# A Helical Minibinder Against a MerR Family Regulator

Our starting design was an 81-residue minibinder that laid its second and fourth helices against a largely helical surface of a MerR family transcriptional regulator from Pedobacter. All structures and binding outcomes here were computed, not measured.

Target: MENENLVLIAKFCLHYGVEPSFISALHDFGLISRLEIYQEHYLSVDDIRDVERMARLHYDLGINLEGIDAIATLLKQIDVLQQELMVAKNGLISFAPPAAGDDHNQINP

Starting design: SEFRDFILRLIEQIIRDVREAPNIDEENRKGFLAALEQFQRFVENGGLEEAEEDEEAGRAAKEEFRYMIDKMEEFARELRQ

The predicted pose of the binder on its target:
């Protein structure tokens, strides 16, 4: 009731059939962040997809925490590099000097 | 297995593409290569064997892996552009 951007971890675990110890292990491994409010633990809604993926990898594929860490880290690094490339492309488009319009000289043959 | 061997070859190709990619921040390149090598070690150590042998869950989970691998291939192609 307090914030649509937060999900109580106990409720998430019940809904998805996830052991609370698995969520704790993800947090201790550094794979997720938890928010504590009045001694209750919450996940950001923004993190739900990542936790769902990690749960599928673990419960459906039998992948251990080291493997989940490897996969999650790789997906995070893809996001980092994709953002870097997007910023570079948008910056060139948005702030690039007008090459043709500013240079009224000859055109390459 | 064929799936495991395919994944390992793909990882190796993407590692080469990332190493050779121009115009990316070196800290980000280093982080990506470390993540790829970590995933490579996981696959080499037999981490995918259970997924290959579970009939129904294996199919859905292989699609999740395929989605992630397709994202990596698409990204590698973007790096080469």
């Amino acid at each position: 009731m307090e914030n649509e951007n937060l999900v109580l971890i106990a409720k998430f675990c019940l809904h998805y059939g996830v052991e609370p110890s698995f969520i704790s292990a993800l947090h201790d491994f550094g794979l997720i962040s938890r928010l504590e409010i009045y001694q209750e633990h919450y996940l950001s809604v923004d993190d739900i997809r990542d936790v769902e993926r990690m749960a599928r990898l673990h419960y459906d594929l039998g992948i251990n925490l080291e493997g989940i860490d490897a996969i999650a880290t790789l997906l995070k690094q893809i996001d980092v590099l994709q953002q870097e490339l997007m910023v570079a492309k948008n910056g060139l488009i948005s702030f690039a000097p007008p090459a043709a319009g500013d240079d009224h000289n000859q055109i390459n043959p | 297995s064929e799936f495991r061997d395919f994944i390992l070859r793909l990882i190796e190709q993407i590692i080469r593409d990332v190493r050779e990619a121009p115009n990316i921040d070196e800290e980000n390149r280093k982080g990506f290569l470390a993540a790829l090598e970590q995933f490579q070690r996981f696959v080499e150590n037999g981490g995918l064997e259970e997924a290959e042998e579970d009939e129904e869950a294996g199919r859905a989970a292989k699609e999740e892996f395929r989605y992630m691998i397709d994202k990596m291939e698409e990204f590698a192609r973007e790096l080469r552009q």

The binder's Phe32, Phe39, Phe42, Phe65 and Phe75 covered a hydrophobic strip running from target Leu57 to Leu85, with polar contacts along its edges. Each mutant was made from, and compared with, the best design so far, which I will call the parent.

## Asp25Pro, Ala35Pro and Glu50Asp

In the parent, loop residue Asp25 made a backbone hydrogen bond to target Glu84, Ala35 in helix 2 rested on target Thr73 and Leu74, and Glu50 in helix 3 grazed target Leu61 and Gly62.

Due to these mutations, the predicted interaction was severely undermined, and no reliable pose emerged. Proline lacks an amide hydrogen and may have disrupted helix 2 or the loop, though no mutation was tested alone.

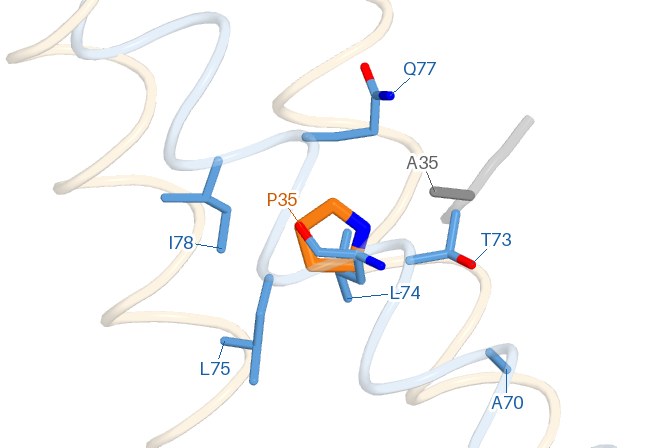
Ala35Pro is overlaid on the parent's pose, with the old side chain gray, the new one orange, and target residues including Thr73 and Leu74 blue. The close-ups each come from a single predicted structure, whose polar contacts are dashed; the text follows the consensus of the predictions, so the two can differ.

## Arg29Ile, Ala35Tyr and Phe42Trp

These all lay in helix 2. Arg29 had no consistent partner, Ala35 faced target Thr73 and Leu74, and Phe42 covered target Ile63 and Gly67.

Carrying these mutations, the binder was greatly impaired in predicted binding relative to the parent. Its placement became uncertain, perhaps because the larger rings crowded closely fitting helices.

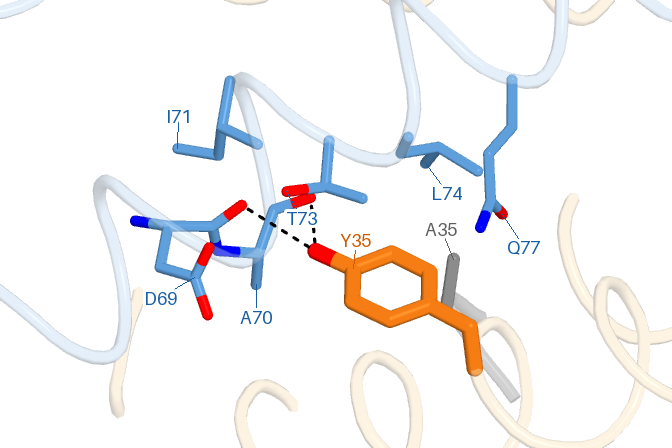
Ala35Tyr is shown beside target Thr73, Leu74 and Gln77.

## Gly31Arg

Gly31, also in helix 2, only brushed target Gln77. Once arginine was introduced, the design became a far weaker binder in the prediction, with no dependable pose. So faint a contact hardly explained this, although there may have been no room for a long side chain.

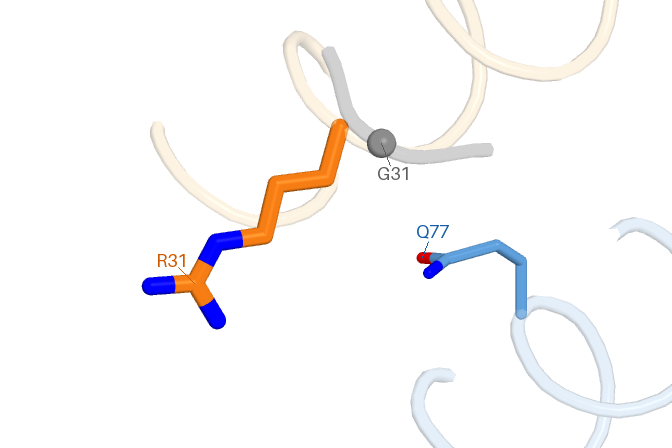
Gly31Arg appears next to target Gln77.

## Gln38Ala, Glu64Asp and Phe75His

The binder's Gln38 hydrogen-bonded to target Asp69 and touched Ala70. Over in helix 4, Glu64 formed salt bridges with target Arg53 and Arg56, while Phe75 lay on target Leu81, Gln82 and Leu85.

What these mutations produced was much weaker predicted binding, without a clear pose. Losing a hydrogen bond while making a hydrophobic contact more polar could have been responsible.

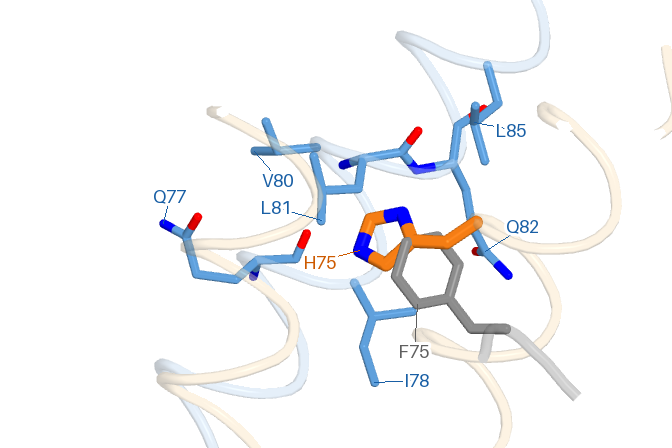
Phe75His is overlaid on the parent's pose near target Leu81, Gln82 and Leu85.

## Asn28Ile, Phe32Asn and Met68Trp

In helix 2, Asn28 touched target Leu81 and hydrogen-bonded to Glu84, and Phe32 nestled among target Leu74, Gln77, Ile78 and Leu81. From helix 4, Met68 met target Ile71 and Leu75.

My guess, going by the prediction, was that this set greatly weakened binding. The complex could not be placed reliably, and either removing the ring or enlarging Met68 might have spoiled the fit.

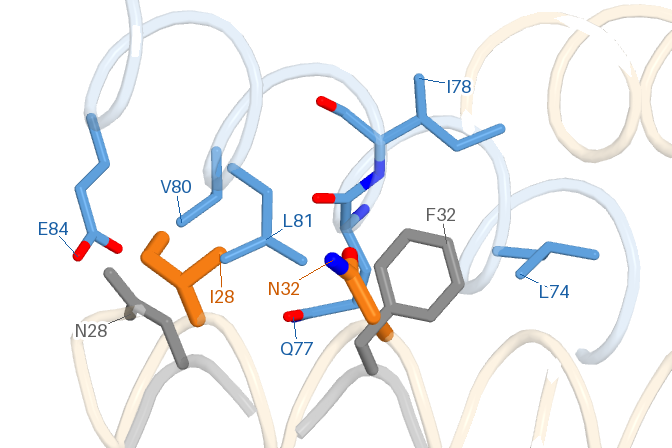
Phe32Asn and Asn28Ile are overlaid on the parent's pose near target Ile78, Leu81 and Glu84.

## Phe32Leu, Phe42Tyr and Phe75Ile

These binder phenylalanines spanned the strip, with Phe42 at target Ile63, Phe32 around target Ile78, and Phe75 reaching target Leu85. The mutations sharply weakened computed binding and left no trustworthy pose. The side chains stayed largely hydrophobic, so shape or the added hydroxyl may have mattered.

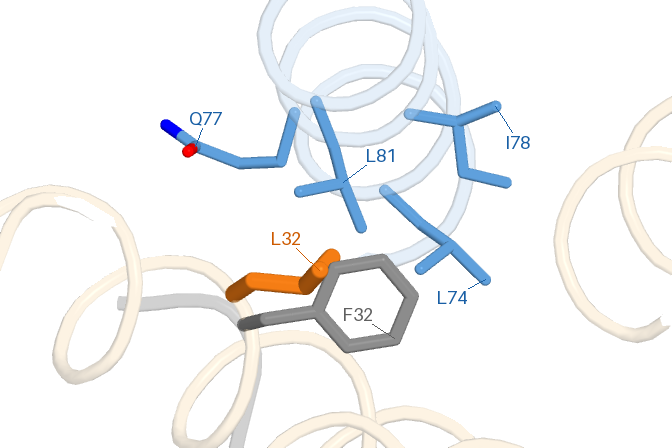
Phe32Leu is shown among target Leu74, Gln77, Ile78 and Leu81.

## Asn28Arg, Phe42Ile and Phe75Asn

Recall that the binder's Asn28 and Phe75 shared target Leu81, while its Phe42 sat over target Ile63 and Gly67. Due to these mutations, the modelled interaction was badly undermined. With no credible pose to inspect, I could only suspect lost hydrophobic cover.

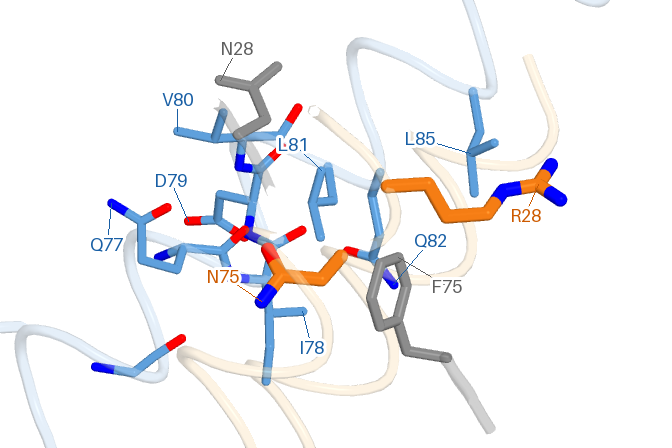
Phe75Asn and Asn28Arg are overlaid on the parent's pose around target Leu81 and Leu85.

## Phe39Arg

Phe39 pointed from helix 2 into target Ala70, Ile71 and Leu74. Carrying arginine there, the binder was heavily impaired in predicted binding and had no settled position. The likely cost was burying a charge among nonpolar side chains.

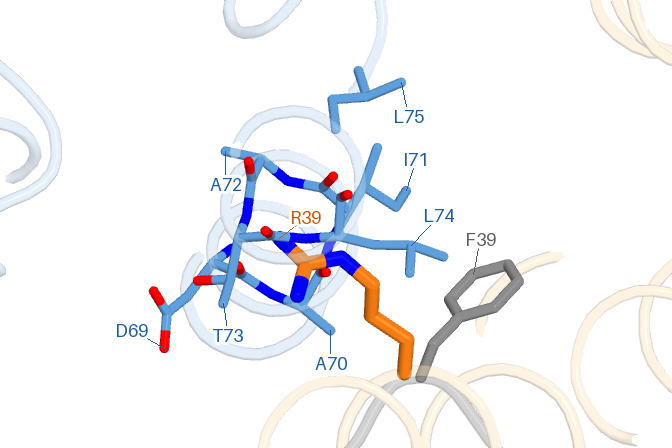
Phe39Arg is overlaid on the parent's pose facing target Ala70, Ile71 and Leu74.

## Phe42Asn

The binder's Phe42 lay where a target loop entered a helix, against Ile63 and Gly67. Once asparagine was introduced, the design became a weaker predicted binder, its pose uncertain. A small amide was presumably a poor substitute for a broad, nonpolar ring.

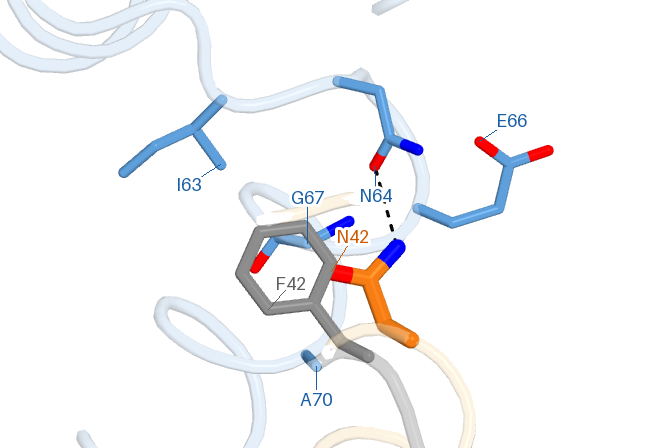
Phe42Asn appears beside target Ile63 and Gly67.

## Glu64Asn

The binder's Glu64 paired with target Arg53 and Arg56. What asparagine produced was far weaker computed binding and no convincing pose. A neutral amide cannot form salt bridges, so I suspected the missing charge.

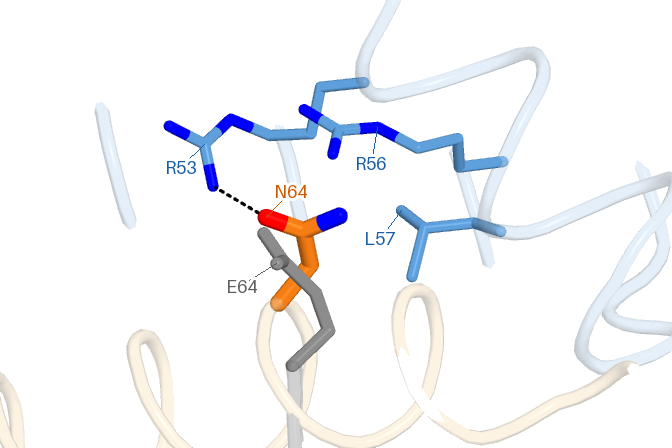
Glu64Asn is shown with target Arg53, Arg56 and Leu57.

## Asn23Arg, Gln38Glu and Phe75Ile

Asn23, in a binder loop, skimmed target Glu84; Gln38 hydrogen-bonded to target Asp69; and Phe75 covered target Leu81, Gln82 and Leu85.

These mutations greatly weakened predicted binding, leaving the geometry unresolved. Glutamate may have repelled target Asp69, or the beta-branched isoleucine may have suited the helix poorly.

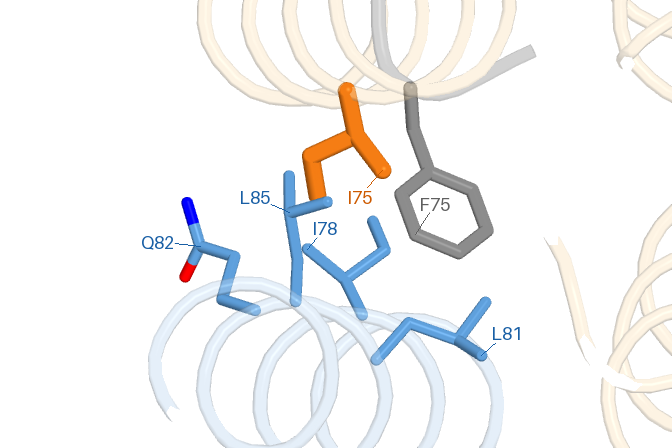
Phe75Ile is shown against target Ile78, Leu81, Gln82 and Leu85.

## Phe32Tyr, Phe65Ala and Phe75Tyr

Phe65, in helix 4, reached target Leu57, Leu61, Ile63 and Ile71, while the binder's Phe32 and Phe75 both touched target Leu81.

My reading of the prediction was that these mutations weakened binding drastically. No secure pose remained. Alanine may have left a cavity, but I could not separate that from the added hydroxyls.

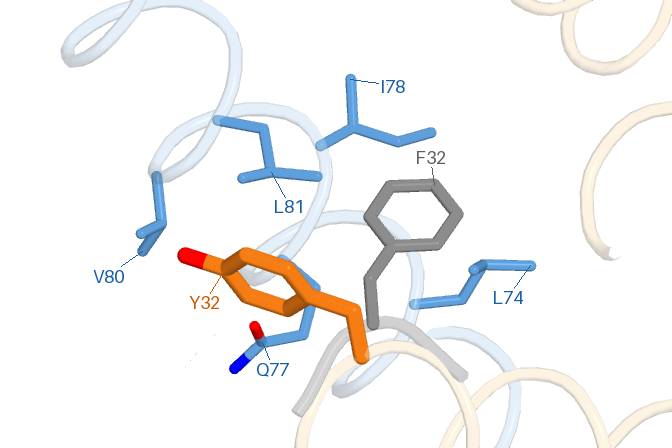
Phe32Tyr is overlaid on the parent's pose near target Leu74, Gln77 and Leu81.

## Phe75Gln

Here the binder's Phe75, resting on target Leu81, Gln82 and Leu85, changed alone. Due to the glutamine, the predicted interaction was deeply undermined and the pose became doubtful. Those target leucines apparently needed a nonpolar partner.

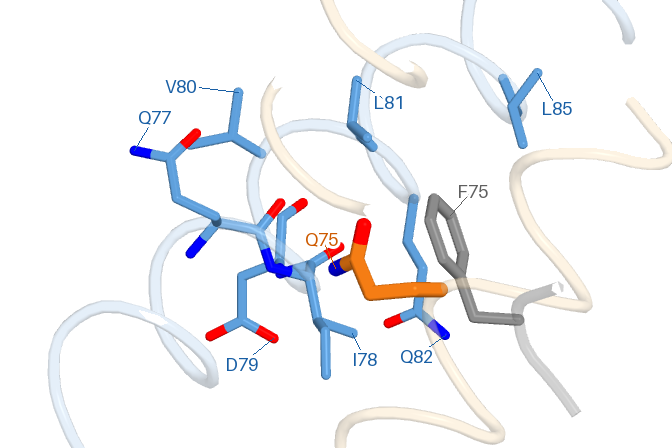
Phe75Gln is overlaid on the parent's pose beside target Leu81, Gln82 and Leu85.

## Ala61Gly

The binder's Ala61, in helix 4, leaned on the target's Leu61. Carrying glycine, the binder was greatly improved in predicted binding, and this mutant became the parent.

Gly61 made a backbone hydrogen bond to target Asp60. The binder's Glu64 gained packing against target Arg56, while its Phe65 lost touch with target Ile63. Glycine usually costs a helix some stability, but removing the methyl group probably let this backbone approach the target more closely.

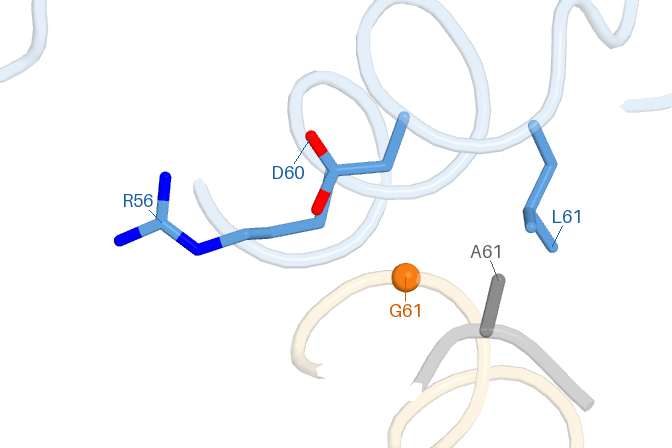
Ala61Gly is shown with target Arg56, Asp60 and Leu61.

## Ala60Glu, Phe65Leu and Phe75Leu

Along helix 4 of the new parent, Ala60 touched target Arg56, Phe65 met target Leu57 and Ile71, and Phe75 lay on target Ile78, Leu81 and Gln82. Once these mutations were introduced, the design became a tighter predicted binder, and all three were carried forward with Gly61.

Glu60 formed a salt bridge with target Arg56, despite the like charge of target Asp60 nearby. Leu65 settled against target Leu61, and the binder's Leu75 against target Ile78 and Leu81. Elsewhere, binder Ile24 and Leu79 picked up target Leu81 and Leu85 respectively, and binder Glu74 hydrogen-bonded to target Gln82. Leucine may have allowed a closer fit while staying hydrophobic, but the charge pair could equally have supplied the gain.

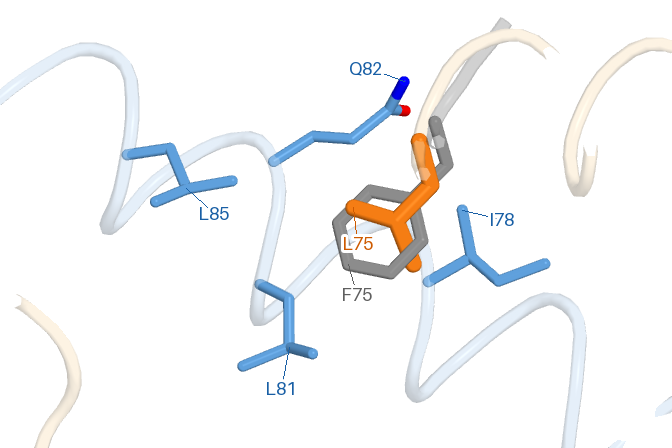
Phe75Leu appears among target Ile78, Leu81, Gln82 and Leu85.

## Phe32Tyr

The parent's Phe32 still sat among target Leu74, Gln77, Ile78 and Leu81, with a backbone hydrogen bond to Gln77. What tyrosine produced was essentially unaltered predicted binding, so the parent stayed.

The ring now touched target Gln77, Val80 and Leu81, and the tyrosine hydrogen-bonded to target Glu84. The binder's Glu64 also gained a salt bridge with target Arg56. These polar gains may have offset the ring's lost contact with target Leu74 and Ile78.

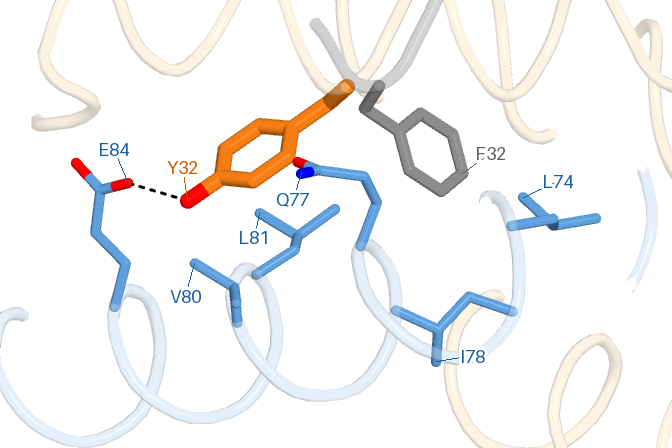
Phe32Tyr is shown with target Gln77, Val80, Leu81 and Glu84.

## Glu64Asp

The parent's Glu64 lay along target Arg53, Arg56 and Leu57, forming a salt bridge with Arg53. My guess from the prediction was that aspartate left binding about unchanged, and it was not carried forward.

Asp64 touched target Arg53 and paired with Arg56, while the binder's Glu60 lost its own bridge to that arginine. Set beside the similarly sized asparagine, albeit in an earlier parent, this suggested that charge mattered more than length.

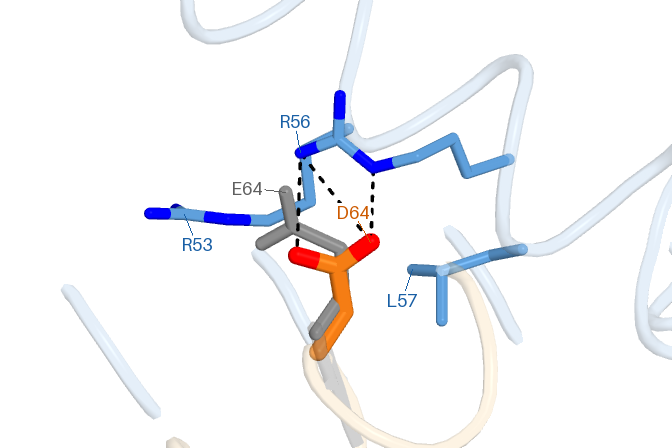
Glu64Asp appears beside target Arg53, Arg56 and Leu57.

## The design with Ala60Glu, Ala61Gly, Phe65Leu and Phe75Leu

The best design carried these four mutations, all in helix 4, and was predicted to bind far better than the start, with a confidently modelled interface.

Final design: SEFRDFILRLIEQIIRDVREAPNIDEENRKGFLAALEQFQRFVENGGLEEAEEDEEAGREGKEELRYMIDKMEELARELRQ

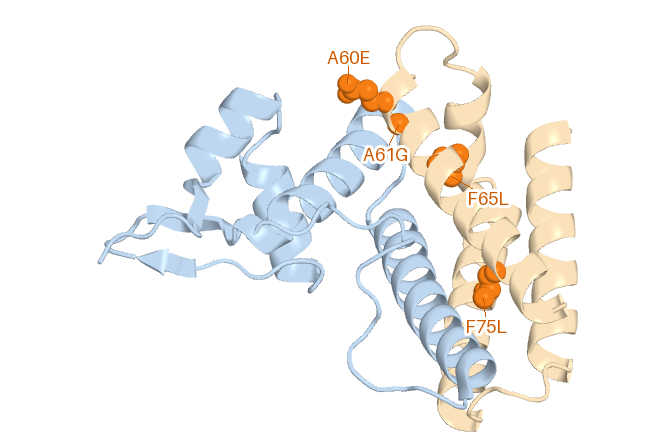
The final complex shows the target in pale blue and the binder in pale orange, with side chains that differ from the start as orange spheres.

So what did this target want? The predictions favored nonpolar cover for its hydrophobic strip, supplied by binder Phe32, Phe39 and Phe42 on one helix and Leu65, Met68 and Leu75 on the other. Position 32 tolerated tyrosine, and positions 65 and 75 needed no ring, at least alongside Glu60 and Gly61.

They also favored glycine at binder position 61, close to target Asp60, and an acidic residue at binder position 64, facing target Arg53 and Arg56. The things to avoid in the binder were arginine at 31 or 39, a polar amide at 42 or 75, and loss of the charge at 64. Keeping Ala35 small and Gln38 intact looked prudent too, though that evidence came only from combined mutations.